The target is an archaeal Lrp/AsnC family transcriptional regulator, or one domain of it: MVTAYVLVTAKSGMEREIFAQLEDIKQVKKVYEIFGEWDLIAEVVVKELPELDVIISEKIRVIPEVEMTSTLIAVE

The starting binder is a 93-residue miniprotein: SAGVRRVLFEVSRESGLRLTPEVKARARAIVAEDPNAVVVVADDGYDGDPSDLRENPKIHVVDLPPRRGNFAAYVLFMVAAMPEAEAAFLRRQ

Backbone model:
Amino acid sequence: MVTAYVLVTAKSGMEREIFAQLEDIKQVKKVYEIFGEWDLIAEVVVKELPELDVIISEKIRVIPEVEMTSTLIAVE
Amino acid sequence: SAGVRRVLFEVSRESGLRLTPEVKARARAIVAEDPNAVVVVADDGYDGDPSDLRENPKIHVVDLPPRRGNFAAYVLFMVAAMPEAEAAFLRRQ
């Protein structure tokens, strides 16, 4: 299993809507709301790295109000 | 984890978020208005005094170490503070 933290910036005022959409993604286990440099962090757990790329590109980055993402992979 | 709203205030030189009366009021409002919310205030000490926030049992103030160019460790430290805050909150209920 691979754990990643996907940091997200959002259009101003849309953070709660993005939060809800992230929570609906099966592979997203926790979502953190941040007041700081980033707006949200999604803890994503996948079987293998290729699945992570799919989740980010097809489920997270397609959210219209998401502006930027950055991914940190937890090393086992 | 289900049913817990995890809110983190990154009060640091790196983020630029200042611990103003307005920011403190926002942290207090979140925990007052949402019974499932846990608030962590991660403070590197660059601006403001968080002492009065510690009076609220649903707000957890933690010392944030300097980033020192290690972004991954900095992010991991912030998210690690949340599980401890959740456990402490549940024990007080």
């Amino acid at each position: 299993m691979v754990t990643a933290y996907v940091l997200v910036t959002a259009k101003s005022g849309m953070e709660r809507e993005i939060f809800a959409q992230l929570e609906d993604i099966k592979q997203v286990k926790k979502v953190y709301e941040i007041f700081g440099e980033w707006d949200l962090i999604a803890e994503v757990v996948v079987k293998e790295l290729p699945e992570l790329d799919v989740i980010i590109s097809e489920k997270i980055r397609v959210i219209p109000e998401v502006e930027m993402t950055s991914t940190l992979i937890a090393v086992e | 984890s289900a049913g817990v709203r995890r809110v983190l205030f990154e009060v640091s030189r790196e983020s630029g978020l200042r611990l103003t009366p307005e920011v403190k009021a926002r942290a207090r409002a979140i925990v007052a208005e949402d019974p499932n919310a846990v608030v962590v205030v991660a403070d590197d000490g660059y601006d403001g005094d968080p002492s009065d926030l510690r009076e609220n049992p649903k707000i957890h103030v933690v010392d944030l170490p300097p980033r020192r160019g290690n972004f991954a460790a900095y992010v991991l430290f912030m998210v690690a503070a949340m599980p401890e805050a959740e456990a402490a909150f549940l024990r007080r209920q």

The site centers on a target strand, Tyr32 to Phe35, and the following loop, Gly36 to Trp38. The binder's first strand runs alongside, with Arg6, Leu8 and Glu10 making backbone hydrogen bonds to target Glu33 and Phe35. The binder's third helix rests on target Tyr5, Leu7, Tyr32, Trp38 and Leu72. All structures and binding changes described here are computed, not measured. Substitutions are in the binder, and each mutant is compared with the baseline, the best design so far.

R6F+L17M is predicted to impair binding greatly. Phe6 keeps the strand arginine's contacts with target Lys30, Tyr32 and Glu33 while removing a positive charge near Lys30, and loop residue Met17 still touches target Phe35. Binder Phe71 loses target Leu7 and binder Arg5 packs less against Glu33, but these changes hardly explain so large a drop.

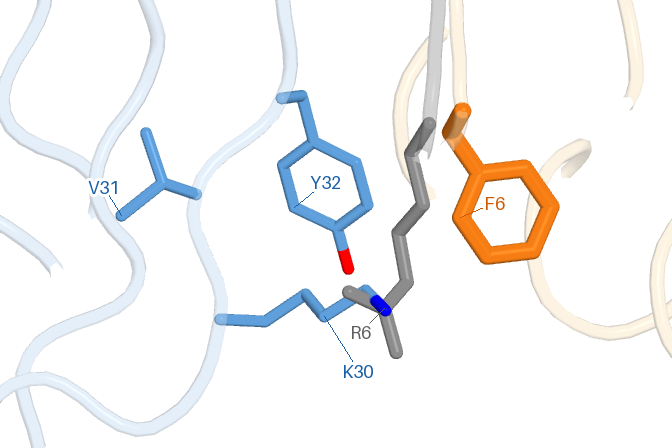
R6F beside target Lys30, Val31 and Tyr32, with the old side chain gray, the new one orange and the target's residues blue. Each close-up shows one of several predicted models, with close polar atoms joined by dashes; a bond that most other predictions lack is treated as absent in the text.

R5Y+R6L is also predicted to impair binding severely, and the model cannot place the mutant reliably. The change removes two strand arginines, including binder Arg5, which forms a salt bridge with target Glu33. Losing that pair may contribute.

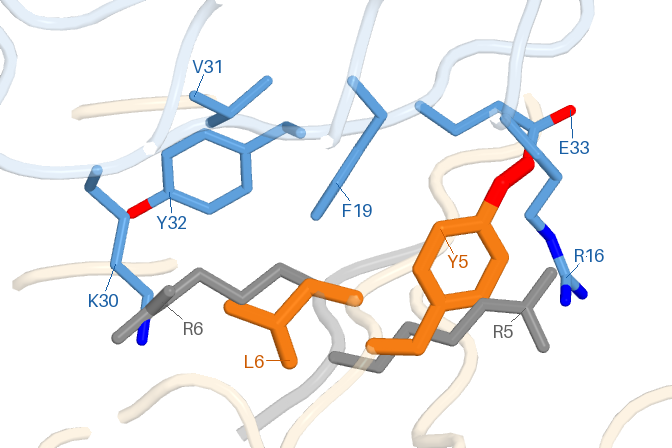
R5Y+R6L with target Arg16, Phe19, Lys30, Tyr32 and Glu33.

For F9A+L76P, predicted binding is greatly impaired. Binder Ala9 still touches target Phe35, though with far less surface than a ring offers. Binder Pro76 keeps the leucine's contact with target Tyr5 and adds Leu72, but proline lacks the amide hydrogen a helix needs and may distort the third helix.

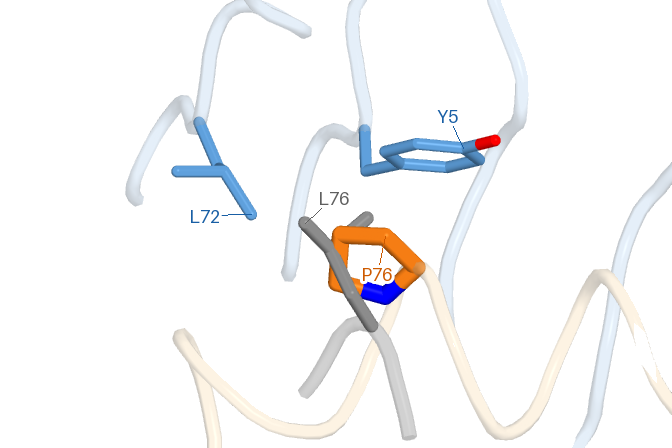
L76P with target Tyr5 and Leu72.

R5H+I30F is predicted to impair binding. Binder His5 trades the salt bridge with target Glu33 for a hydrogen bond and no longer packs against Glu33 or Arg16. Phe30, in the binder's first helix, meets target Phe35 as isoleucine does. A shorter, mostly neutral histidine is plausibly a poorer partner for the carboxylate.

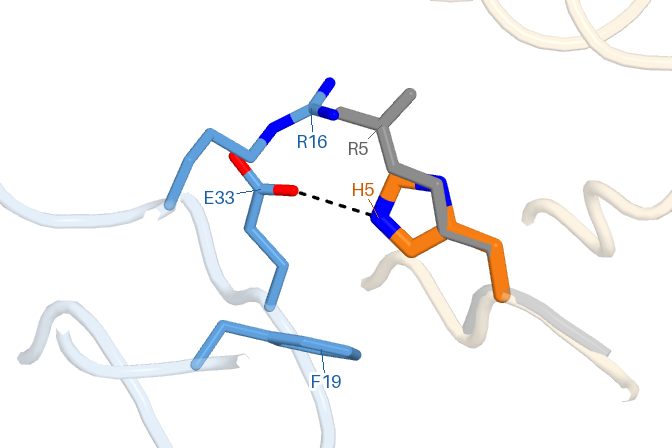
R5H with target Arg16, Phe19 and Glu33.

A large impairment of binding is predicted for R6I+E10L. Binder Ile6 only grazes target Glu33, while Leu10 gives up the glutamate's hydrogen bonds to the backbone of target Phe35 and Glu37. The strand pairing thus appears to loosen at both ends.

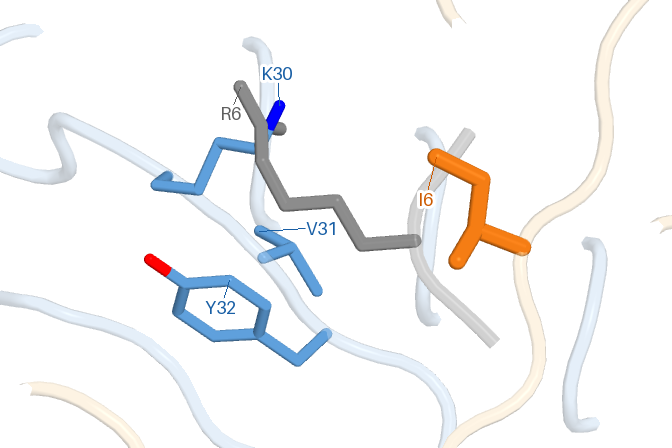
R6I with target Lys30, Val31 and Tyr32.

F9K+V75M is predicted to impair binding sharply, leaving no dependable model of the complex. Lysine puts a charge where binder Phe9 meets target Phe35, and methionine lengthens the helix side chain facing target Leu7 and Leu72. Either could disturb nonpolar packing.

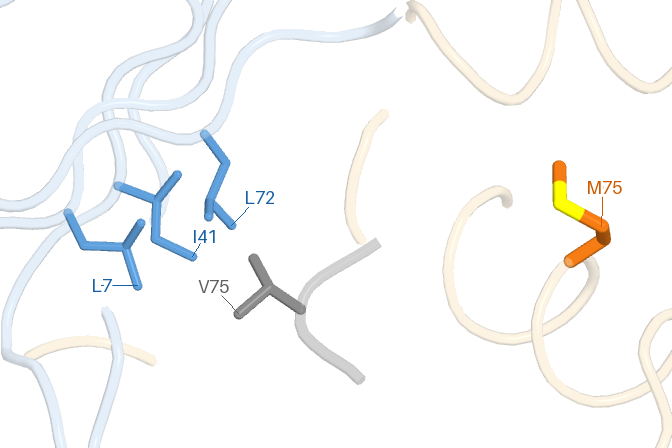
V75M, laid onto the earlier design's pose, with target Leu7, Ile41 and Leu72.

With F9M+S15Q, binding is again predicted to be much impaired. Binder Met9 stays on target Phe35, but Gln15 leaves the serine's place against target Gly36 and just brushes Glu37. Binder Glu10 and Arg67 lose their bonds to Glu37, suggesting that the larger loop residue fits poorly here.

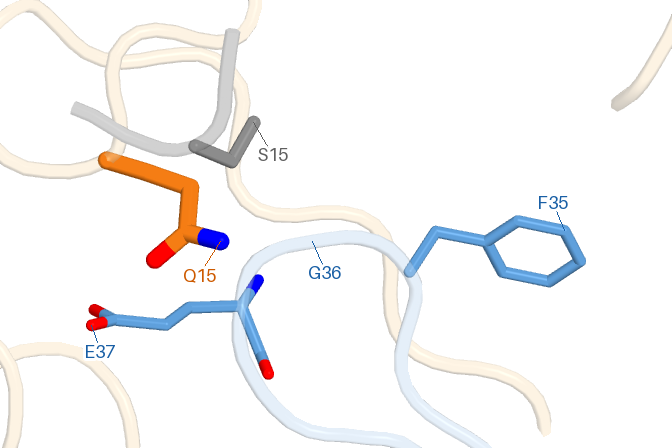
S15Q with target Phe35, Gly36 and Glu37.

S15E+R67M is predicted to impair binding. Binder Glu15 likewise leaves target Gly36 and makes only marginal contact with Glu37, while loop residue Met67 cannot replace the arginine's salt bridge to Glu37. Adding an acid and removing a base probably suits this acidic loop poorly.

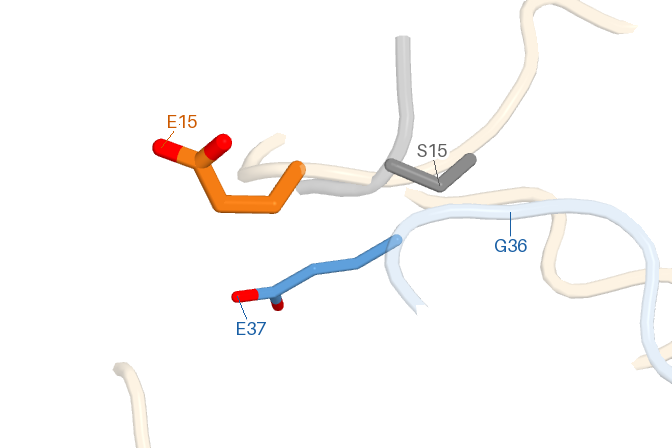
S15E with target Gly36 and Glu37.

R6Y+P83R is predicted to improve binding greatly. Binder Tyr6 preserves the contacts with target Lys30, Tyr32 and Glu33 without placing a positive charge beside Lys30. In the third helix, Pro83 has no stable target contact, whereas Arg83 forms a salt bridge with target Glu43 and hydrogen bonds to Tyr5 and Tyr32, despite lying near Lys30. These bonds, or relief from a helical proline, may explain the gain, though neither substitution is tested alone. This mutant becomes the baseline.

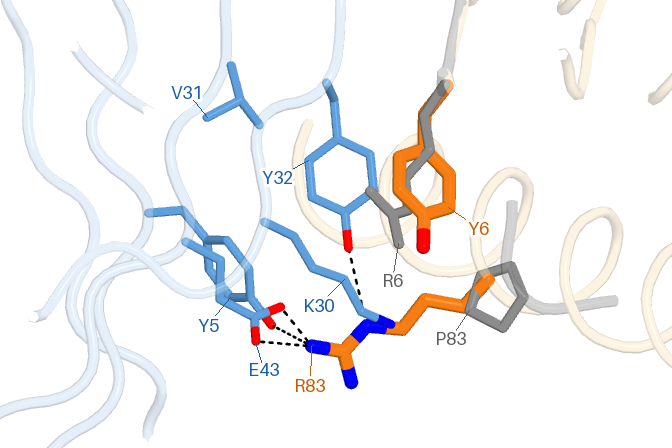
R6Y+P83R with target Tyr5, Lys30, Tyr32 and Glu43.

Against the new baseline, R5K+V75L is predicted to impair binding. Binder Lys5 retains the salt bridge to target Glu33 but not the packing against it. Binder Leu75 adds target Ile41 to Leu7 and Leu72, yet nearby binder Phe71 loses target Trp38 and Leu72. The extra bulk may displace its neighbor.

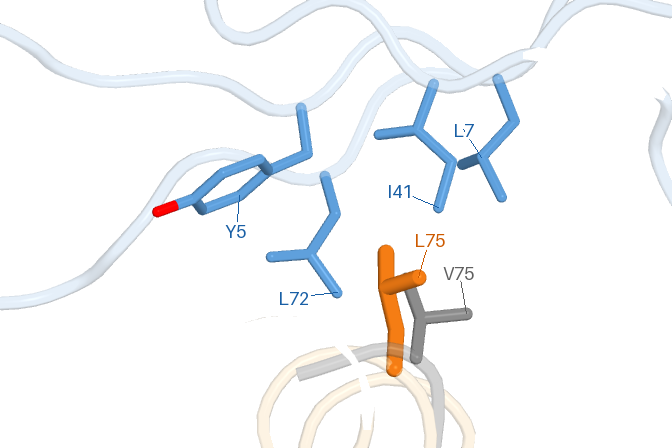
V75L with target Tyr5, Leu7, Ile41 and Leu72.

R5K+E10W is predicted to impair binding severely, and its position on the target is uncertain. Since lysine can keep the bridge to target Glu33, suspicion falls on binder Trp10, a bulky ring replacing the glutamate that fits against target Gly36 and bonds to the Glu37 backbone.

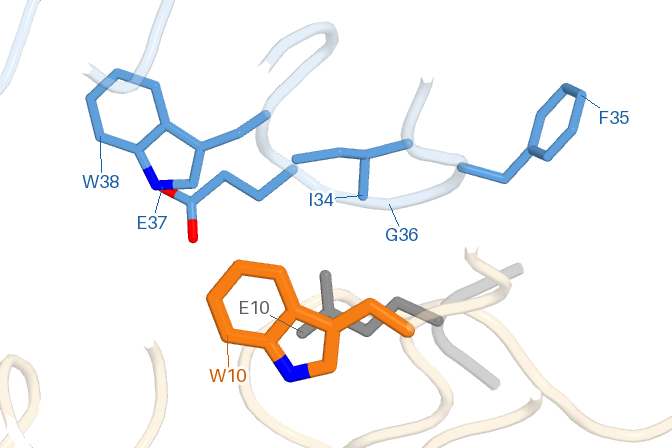
E10W with target Ile34, Phe35, Gly36, Glu37 and Trp38.

Predicted binding is greatly impaired by E10T+A72G. Binder Thr10 bonds to the backbone of target Phe35 and packs against Ile34, but loses Gly36 and Glu37. Binder Ser15 and Arg67 also release that loop. Binder Gly72, like the alanine, scarcely reaches target Leu72, though glycine may destabilize the helix.

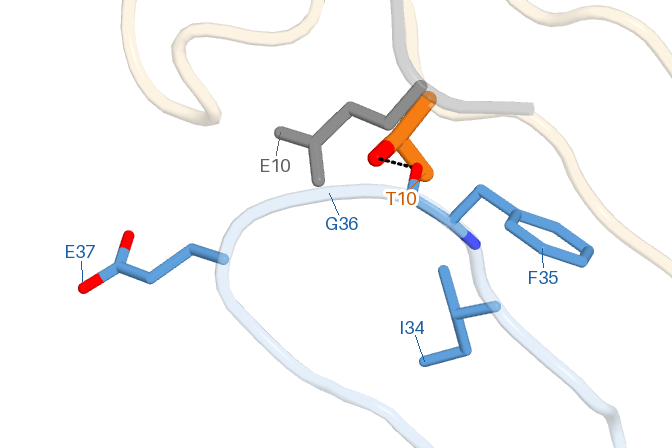
E10T with target Ile34, Phe35, Gly36 and Glu37.

R5M+L17I brings another large predicted impairment of binding. Binder Met5 touches target Arg16 but abandons Glu33, and Ile17 only skims target Phe35, where leucine packs. Removing the like charge beside Arg16 evidently does not make up for these losses.

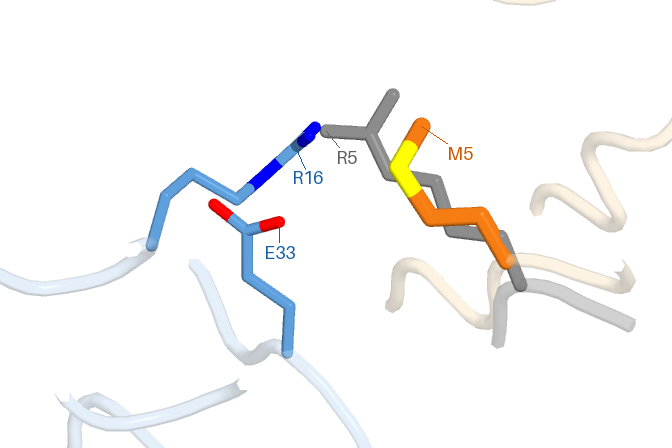
R5M with target Arg16 and Glu33.

N36D+V79P is predicted to impair binding greatly, with no trustworthy arrangement of the two chains. Binder Asn36 lies in a loop without lasting target contact, whereas Val79 rests on target Tyr5 and Tyr32. Proline within this contact helix is the likelier cause.

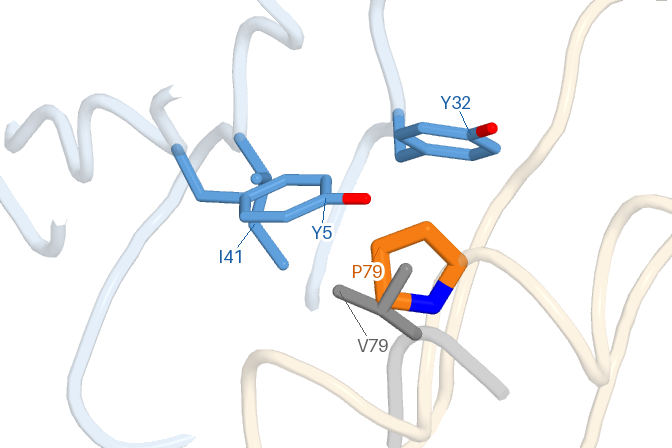
V79P with target Tyr5, Tyr32 and Ile41.

L8V+E10Q is predicted to impair binding. Binder Val8 keeps the strand hydrogen bonds and the contact with target Ile34. Gln10 keeps the glutamate's bonds, removes the like charge near target Glu37 and gains a hydrogen bond to it. These local contacts do not explain the result, although binder Val79 and Arg83 both lose target Tyr32.

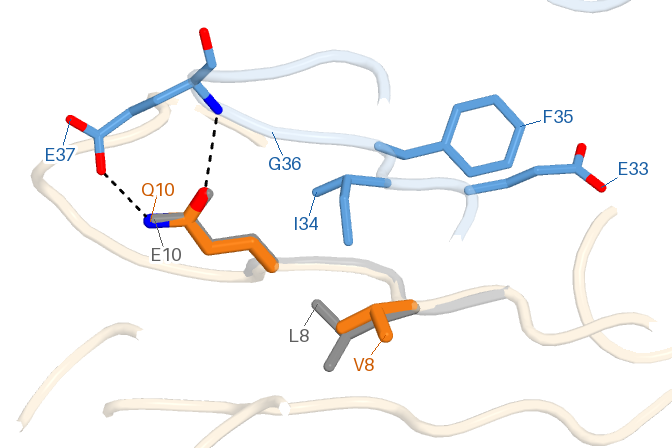
L8V+E10Q with target Glu33, Ile34, Phe35, Gly36 and Glu37.

R67F+R83E is predicted to leave binding essentially unchanged, and the baseline stays. Binder Phe67 forfeits the salt bridge to target Glu37. Binder Glu83 keeps a hydrogen bond to target Tyr32 and pairs with Lys30, while now lying near the like-charged Glu43. With both charges on offer, this patch seems able to accept either sign.

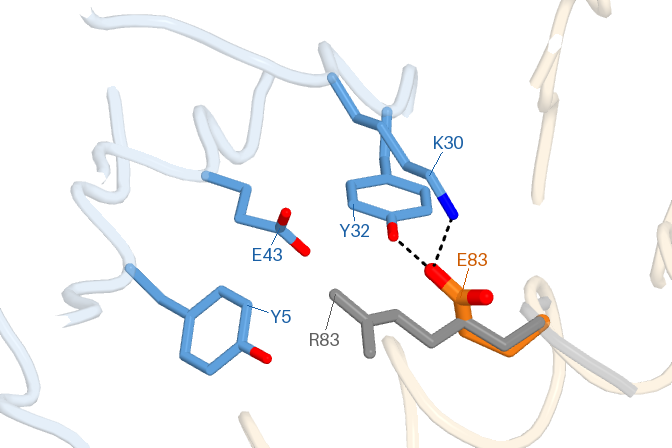
R83E with target Tyr5, Lys30, Tyr32 and Glu43.

A2P+Y6V is predicted to improve binding. Binder position 2 makes no persistent target contact before or after. Val6 keeps target Tyr32 and the backbone bond to Glu33 but leaves Lys30, which gains a hydrogen bond from the backbone of binder Val4. Binder Arg83 no longer lies close to Lys30, although it and Val79 lose Tyr32. A compact, strand-favoring valine may make room for this rearrangement, but its effect cannot be separated from the proline's. Both substitutions are kept.

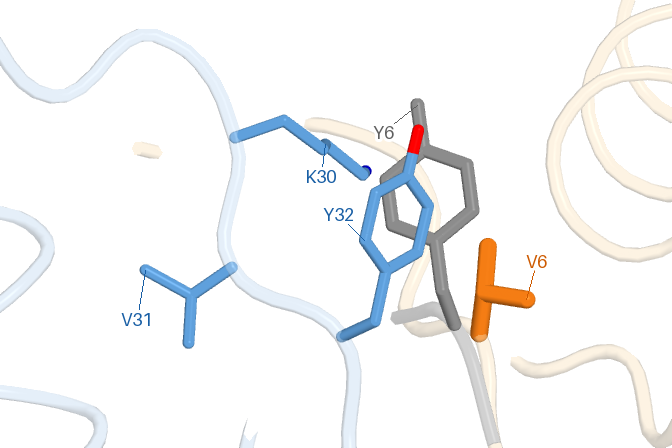
Y6V with target Lys30, Val31 and Tyr32.

This mutant is the best design overall. It carries A2P+R6V+P83R relative to the start, has a confidently modelled interface and is predicted to bind far better: SPGVRVVLFEVSRESGLRLTPEVKARARAIVAEDPNAVVVVADDGYDGDPSDLRENPKIHVVDLPPRRGNFAAYVLFMVAAMREAEAAFLRRQ

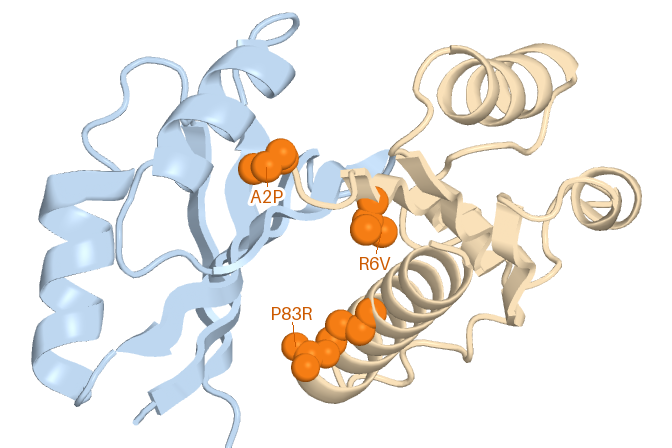
The final complex, with the target pale blue, the binder pale orange and side chains that differ from the start as orange spheres.

Against this target, the predictions favor a binder strand whose positions 6, 8 and 10 pair with the backbone of target Glu33 and Phe35. They favor binder Arg5 against target Glu33, and nonpolar Val7, Phe9 and Leu17 around target Phe35. At the target's Gly36–Glu37 loop, they favor binder Glu10 and a small Ser15, while the Arg67 salt bridge appears less essential. Binder position 6 accommodates valine or tyrosine, but mutants with phenylalanine, leucine or isoleucine fare badly, so hydrophobicity alone is no guide.

The predictions also favor an unbroken helix, with binder Phe71, Val75, Leu76, Val79 and Met82 covering target Tyr5, Leu7, Tyr32, Ile34, Ile41 and Leu72. Charged residues complete it, binder Arg83 pairing with target Glu43 and binder Glu86 with target Lys30. They disfavor proline or glycine in that helix, extra bulk at binder positions 15 and 75, and replacement of binder Arg5, Phe9 or Glu10. Because every substitution is tested with a partner, these preferences for individual positions remain inferences.